The target is HalOD1 output domain-containing protein, from Halohasta.

Target sequence: MSHSSNSASDLQSDRGSDDVSYLSDWRMGDSVGTAVVLSVADYTGCHPTDLPLLSTAIDPDALDALLDGPGESVTISFSYAGCELSLSGDGELTIR

Starting binder sequence: NISEEELYKLIKAFLAIIKKMKENGQIDEETLEEMRSSLYDFIADYNPELAEEFEEAVDEILD

The predicted pose of the binder on its target:
Amino acid sequence: MSHSSNSASDLQSDRGSDDVSYLSDWRMGDSVGTAVVLSVADYTGCHPTDLPLLSTAIDPDALDALLDGPGESVTISFSYAGCELSLSGDGELTIR
Amino acid sequence: NISEEELYKLIKAFLAIIKKMKENGQIDEETLEEMRSSLYDFIADYNPELAEEFEEAVDEILD
């Protein structure tokens, strides 16, 4: 039993945040797609121009329409540039 | 305050997103369920009939 859970962290309940390596707010940019590309560039240390086109992973206009619209509880998750992103309508952008 | 046109726009955007994910082989059932459920609940608050159409359209893409 070498790995008994030390602190019953219960309660691992909301521990999804332990998997998050990067947190930002996509509302700070001009568009959701711009926020995604800039956040990934910041996370990976690459220049934005060195990243693959966002359109290869997700339709950027559709992403904007969905998240910049009125649905604050809407959540979209996808892989881009080797990163796993999650965005919500309330402005949260996470990379894991 | 949300027009039916805006709801259709959201639906079309979501369908485009999941279609692209399917083309890329990136559909994860847990992720899809979370995304689909969040939009369904939003649409249903304004137009339950349209929420049903949304569900059917998603099913068509996944089949």

All structures and changes in binding described here are computed predictions, and none has been checked by measurement.

## Candidate 1: F14W

F14W is strongly disfavored by the calculation. In the starting design, F14 on the binder's first helix rests against the target's L66 and I76. With tryptophan there, the binder no longer finds a reliable position on the target. The side chain is still aromatic, so the likely trouble is a larger ring that does not fit the space.

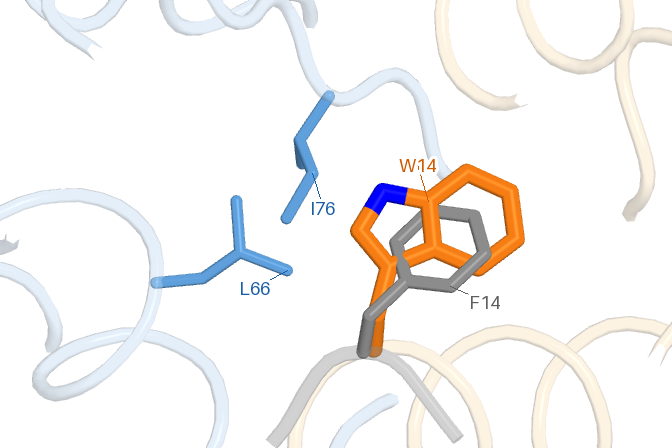
F14W beside target L66 and I76, with the old side chain in gray, the new one in orange and target residues in blue. Only one of the repeated predictions is pictured each time, with dashes for its possible hydrogen bonds; the text goes by what most predictions agree on, which may be fewer bonds.

## Candidate 2: K9E, F14Y, F42S

The calculation strongly disfavors K9E, F14Y and F42S together. Binder Y14 keeps target L66 but loses I76, while S42, on the second helix, gives up the phenylalanine's contact with target P70 and G71. E9 loses only a glancing touch on target A65. New contacts from binder E6 to target P70 and from binder K20 to the backbone of target S55 do not compensate. Lost hydrophobic packing is a plausible cause, though no single change can be blamed.

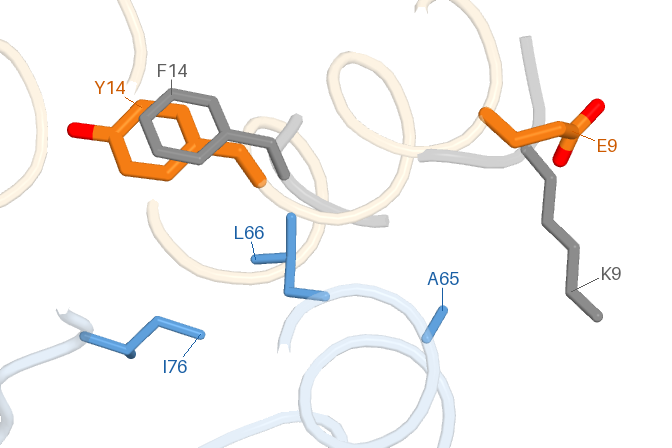
F14Y and K9E with target A65, L66 and I76.

## Candidate 3: A13G, F42W

Pairing A13G with F42W is also strongly disfavored, and the complex cannot be modelled with confidence. Binder A13 had met target A62; glycine removes that methyl group and tends to loosen a helix. Tryptophan, meanwhile, may be too bulky where F42 lay against target P70 and G71. Either could account for the result.

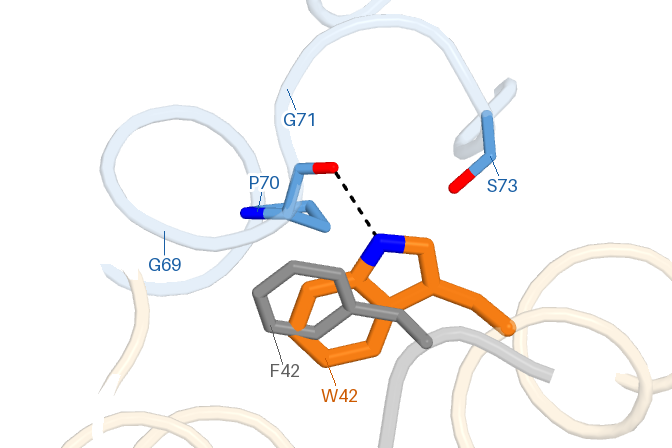
F42W with target G69, P70, G71 and S73.

## Candidate 4: T31K

T31K is favored by the calculation and becomes the best design so far. On the binder's second helix, T31 touched target S77. Lysine keeps that contact and reaches far enough to form a salt bridge with target E84. Since this is the only change, the gain belongs to position 31, and the added charge pair is its likeliest source.

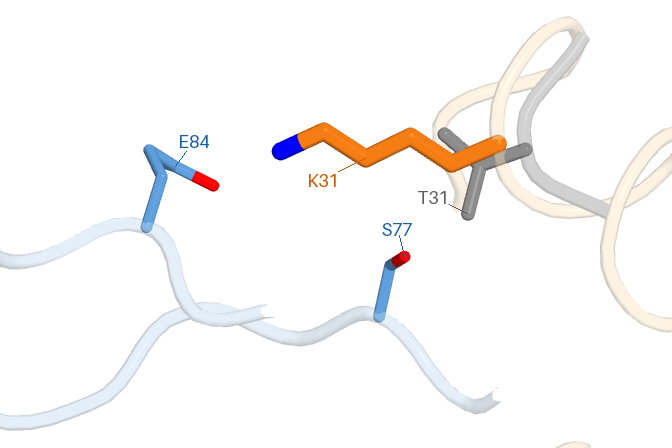
T31K with target S77 and E84.

## Candidate 5: A13V, F14L, E34Y

With A13V, F14L and E34Y, the candidate is heavily disfavored. No dependable binding arrangement emerges. Binder A13 had sat against target A62 and L66, where a branched valine may crowd the helices, and leucine may fill the space by target L66 and I76 less well than F14. Binder E34 had only brushed target T75, so the tyrosine's role is hard to judge.

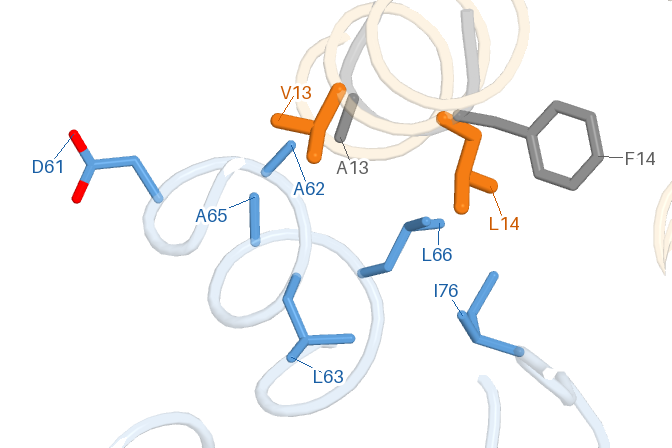
A13V and F14L laid onto the earlier design's pose, with target D61, A62, L63, A65, L66 and I76.

## Candidate 6: L10M, M21L

The calculation favors L10M with M21L, and both are carried forward. In the preceding model, binder L10 touched only target L66, whereas the longer, more flexible methionine spans L66 and P70. Binder L21 meets target F78 as methionine did. Along the same helix, binder A13, I17 and K20 gain contacts with target A65, L63 and I58, respectively. This suggests that the helix seats more snugly, but the credit cannot be divided between the changes.

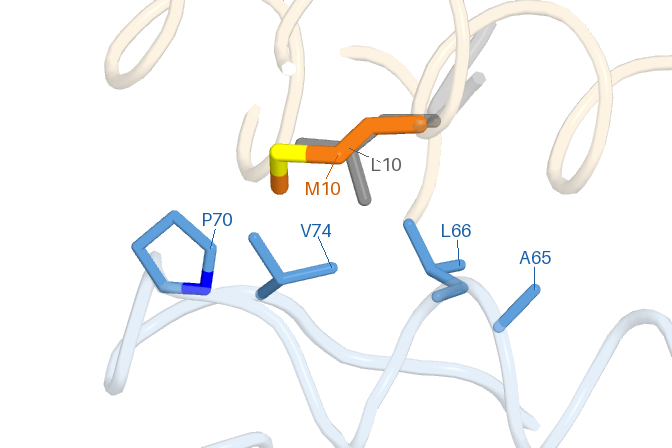
L10M with target A65, L66, P70 and V74.

## Candidate 7: D28E, D45E

D28E and D45E are favored as a pair, giving a new best design so far. Neither binder position, 28 in the connecting loop or 45 in the second helix, holds a steady contact with the target before or after. Glutamate generally suits a helix better than aspartate, which could help at 45, but the contacts do not explain the gain.

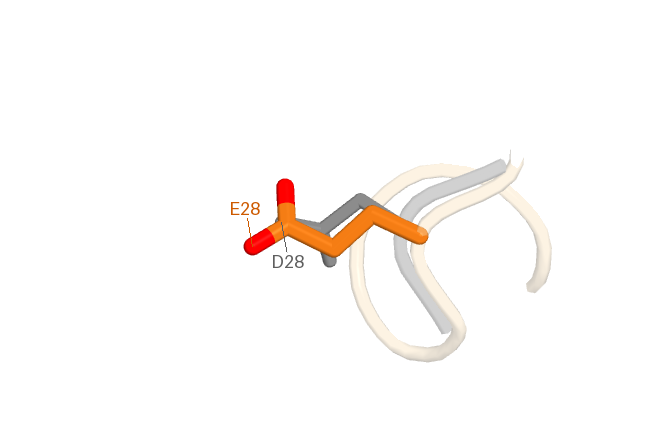
D28E, with no target residue close enough to be drawn.

## Candidate 8: I2M

The calculation is essentially indifferent to I2M, and isoleucine stays. Both side chains lie against target P70 from the binder's N-terminal loop, so either hydrophobic shape seems to serve. Binder E6 loses its own contact with P70 at no evident cost.

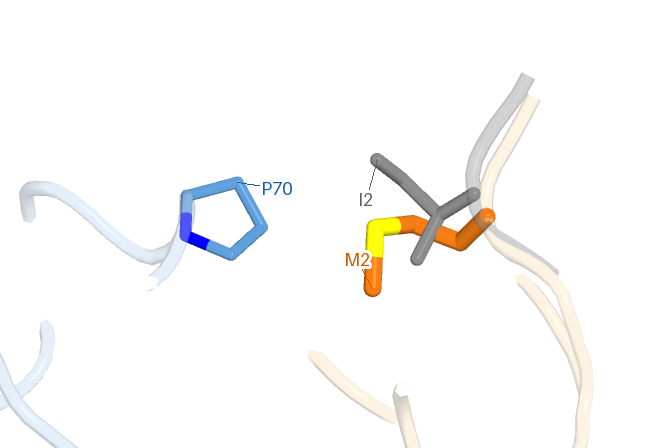
I2M with target P70.

## Candidate 9: E6D

E6D is neither favored nor disfavored, and it is not kept. Binder E6, early in the first helix, touches target P70, and the shorter aspartate no longer does so steadily. As in the previous candidate, this contact appears dispensable.

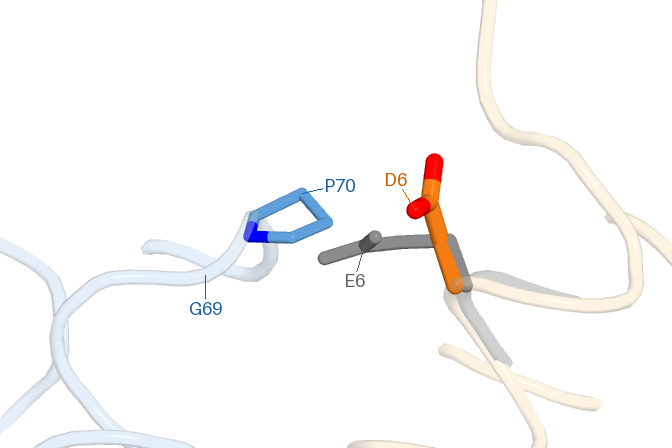
E6D with target G69 and P70.

## Candidate 10: M10L, K31T

Restoring two starting residues through M10L and K31T is disfavored by the calculation. Binder L10 here reaches both target L66 and P70, as methionine did, although binder E6 slips off P70. The clearer loss is at binder T31, which only grazes target S77 and cannot form the salt bridge with target E84. Given candidate 4, losing the lysine probably explains at least part of the decline.

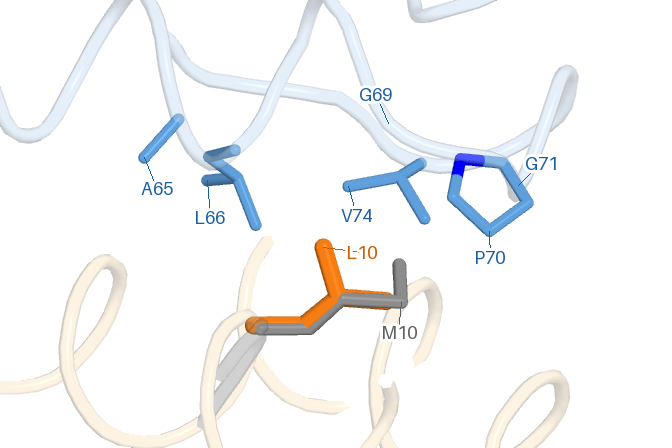
M10L with target A65, L66, G69, P70, G71 and V74.

## Candidate 11: N1S, K19R, Q26T

N1S, K19R and Q26T together are favored, and all three pass into the best design so far. Binder positions 1 and 19 have no steady target contact in either form. In the binder's loop, Q26 had touched target S79 and hydrogen-bonded to its backbone, and threonine does neither. Binder E28 also comes near target E84, pairing like charges. These contacts would suggest a setback, so they leave the improvement unexplained.

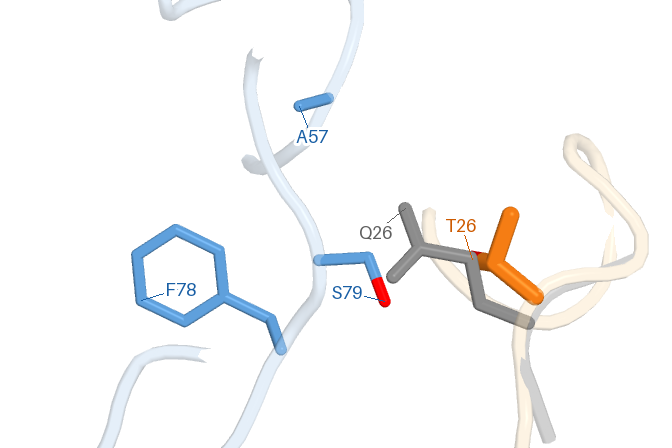
Q26T with target A57, F78 and S79.

## Candidate 12: A13L, K20E, L21M

The combination of A13L, K20E and L21M is strongly disfavored. The binder's placement becomes uncertain. Its A13 had nestled among target A62, A65 and L66, probably leaving little room for leucine. Binder K20 had lain along target T56 and I58, and glutamate brings a shorter, negative side chain to an acidic target. L21M replaces light contacts with target A57, S77 and F78, but methionine was tolerated there earlier and is the weakest suspect.

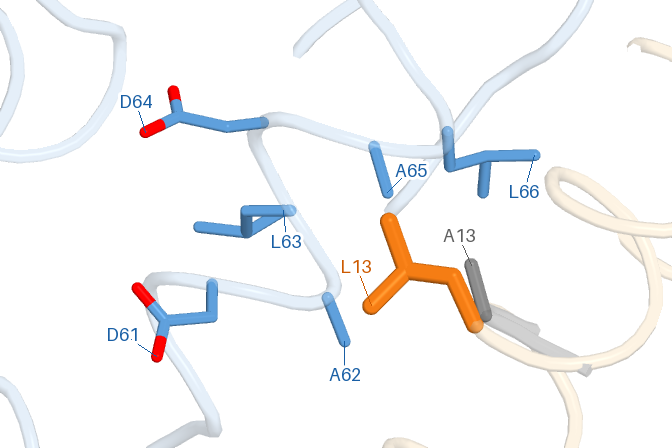
A13L laid onto the earlier design's pose, with target D61, A62, L63, D64, A65 and L66.

## Candidate 13: I17R

On its own, I17R is strongly disfavored by the calculation. Binder I17 sits in the middle of the hydrophobic face, surrounded by target I58, A62, L63, L66 and I76. With arginine, no convincing complex is predicted. Burying a long, charged side chain among nonpolar groups most likely costs both packing and hydration.

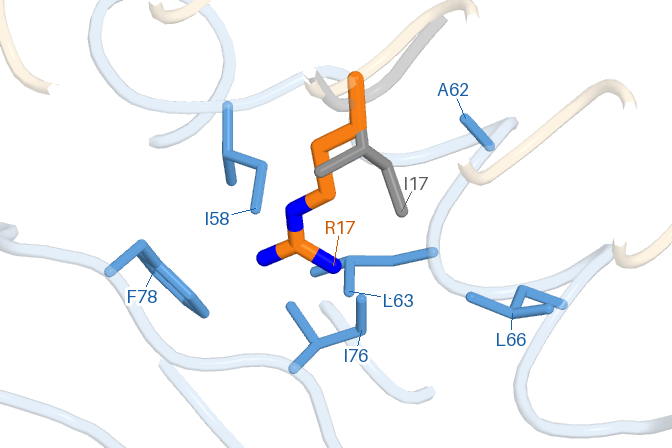
I17R laid onto the earlier design's pose, with target I58, A62, L63, L66, I76 and F78.

## Candidate 14: A13I, L39S

The calculation strongly disfavors A13I with L39S. Again the binder has no reliable placement. Isoleucine adds branched bulk where binder A13 fits against target A62, A65 and L66. Binder L39 only skims target L66 and V74, but it may also support the packing between the binder's helices, which serine would do poorly. The two effects cannot be separated.

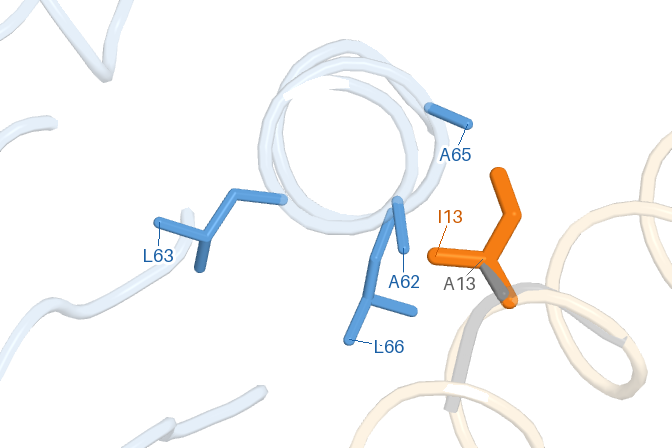
A13I laid onto the earlier design's pose, with target A62, L63, A65 and L66.

## Candidate 15: K12R

K12R makes no appreciable difference to the calculation, so lysine remains. Neither residue at this position on the binder's first helix engages the target steadily, and the positive charge is preserved.

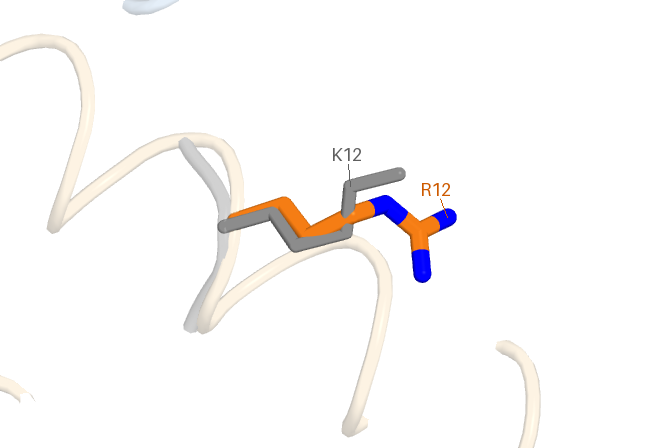
K12R, with no target residue close enough to be drawn.

## Candidate 16: K20E, L39N

Together, K20E and L39N are heavily disfavored, leaving no trustworthy model of the complex. Binder K20 had covered target T56 and I58, and glutamate might be repelled by nearby target D59. Asparagine puts a polar group where binder L39 lightly met target L66 and V74. Both positions have now appeared in two strongly disfavored candidates, but neither has been changed alone.

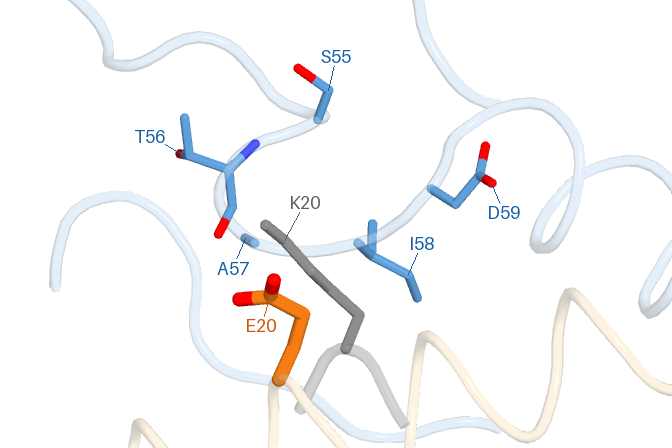
K20E with target S55, T56, A57, I58 and D59.

## Candidate 17: L21V, M35K

L21V with M35K is strongly disfavored by the calculation. The prediction no longer settles on a bound position. Binder M35 had lain across I76 and S77 on a target strand, and lysine brings a charge to that partly hydrophobic spot. Valine shortens a binder side chain that only just reached target A57, S77 and F78, and it suits a helix less well. Either change may contribute.

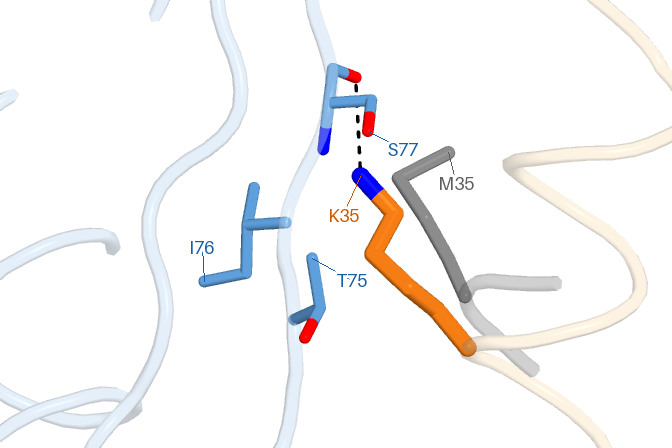
M35K with target T75, I76 and S77.

## What the target wants

The best design overall is candidate 11, which carries N1S, L10M, K19R, M21L, Q26T, D28E, T31K and D45E. The calculation strongly favors it over the start and models its interface with confidence.

Final binder sequence: SISEEELYKMIKAFLAIIRKLKENGTIEEEKLEEMRSSLYDFIAEYNPELAEEFEEAVDEILD

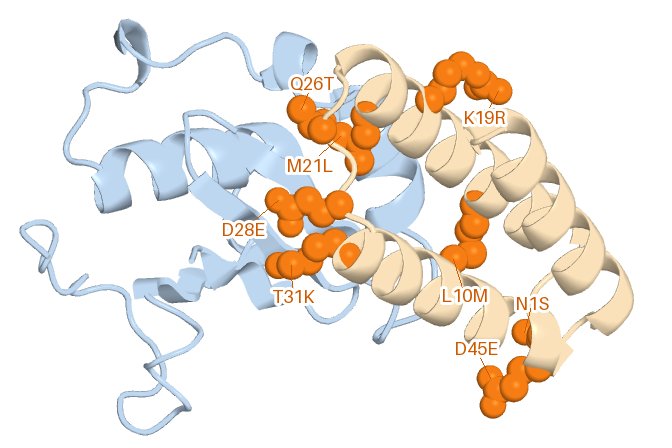
The final complex, with the target in pale blue, the binder in pale orange and side chains that differ from the start as orange spheres.

The predictions favor a closely fitted hydrophobic face on the binder's first helix. I17 sits among target I58, A62, L63, L66 and I76, F14 covers target L66 and I76, and M10 spans target L66 and P70. Arginine at 17 and tryptophan at 14 are each enough to upset the predicted complex. Alanine looks the safest choice at binder position 13, facing target A62, A65 and L66, although every alternative came with other changes.

On the binder's second helix, the favored designs keep hydrophobic M35 against target I76 and S77, and F42 against target P70 and G71, which binder I2 flanks at P70. Small polar groups secure the edges, with binder N24 hydrogen-bonding to the backbone of target T56 and binder S38 to that of target T75. Lysine is favored over threonine at binder position 31, beside target S77, although its salt bridge to target E84 does not persist in the final model.

Beyond avoiding buried charge and extra bulk in the center, the predictions argue for caution with an acidic residue at binder position 20, a polar one at 39 or a charged one at 35, each tested only in combination. Conservative swaps at binder positions 2, 6 and 12 make little predicted difference.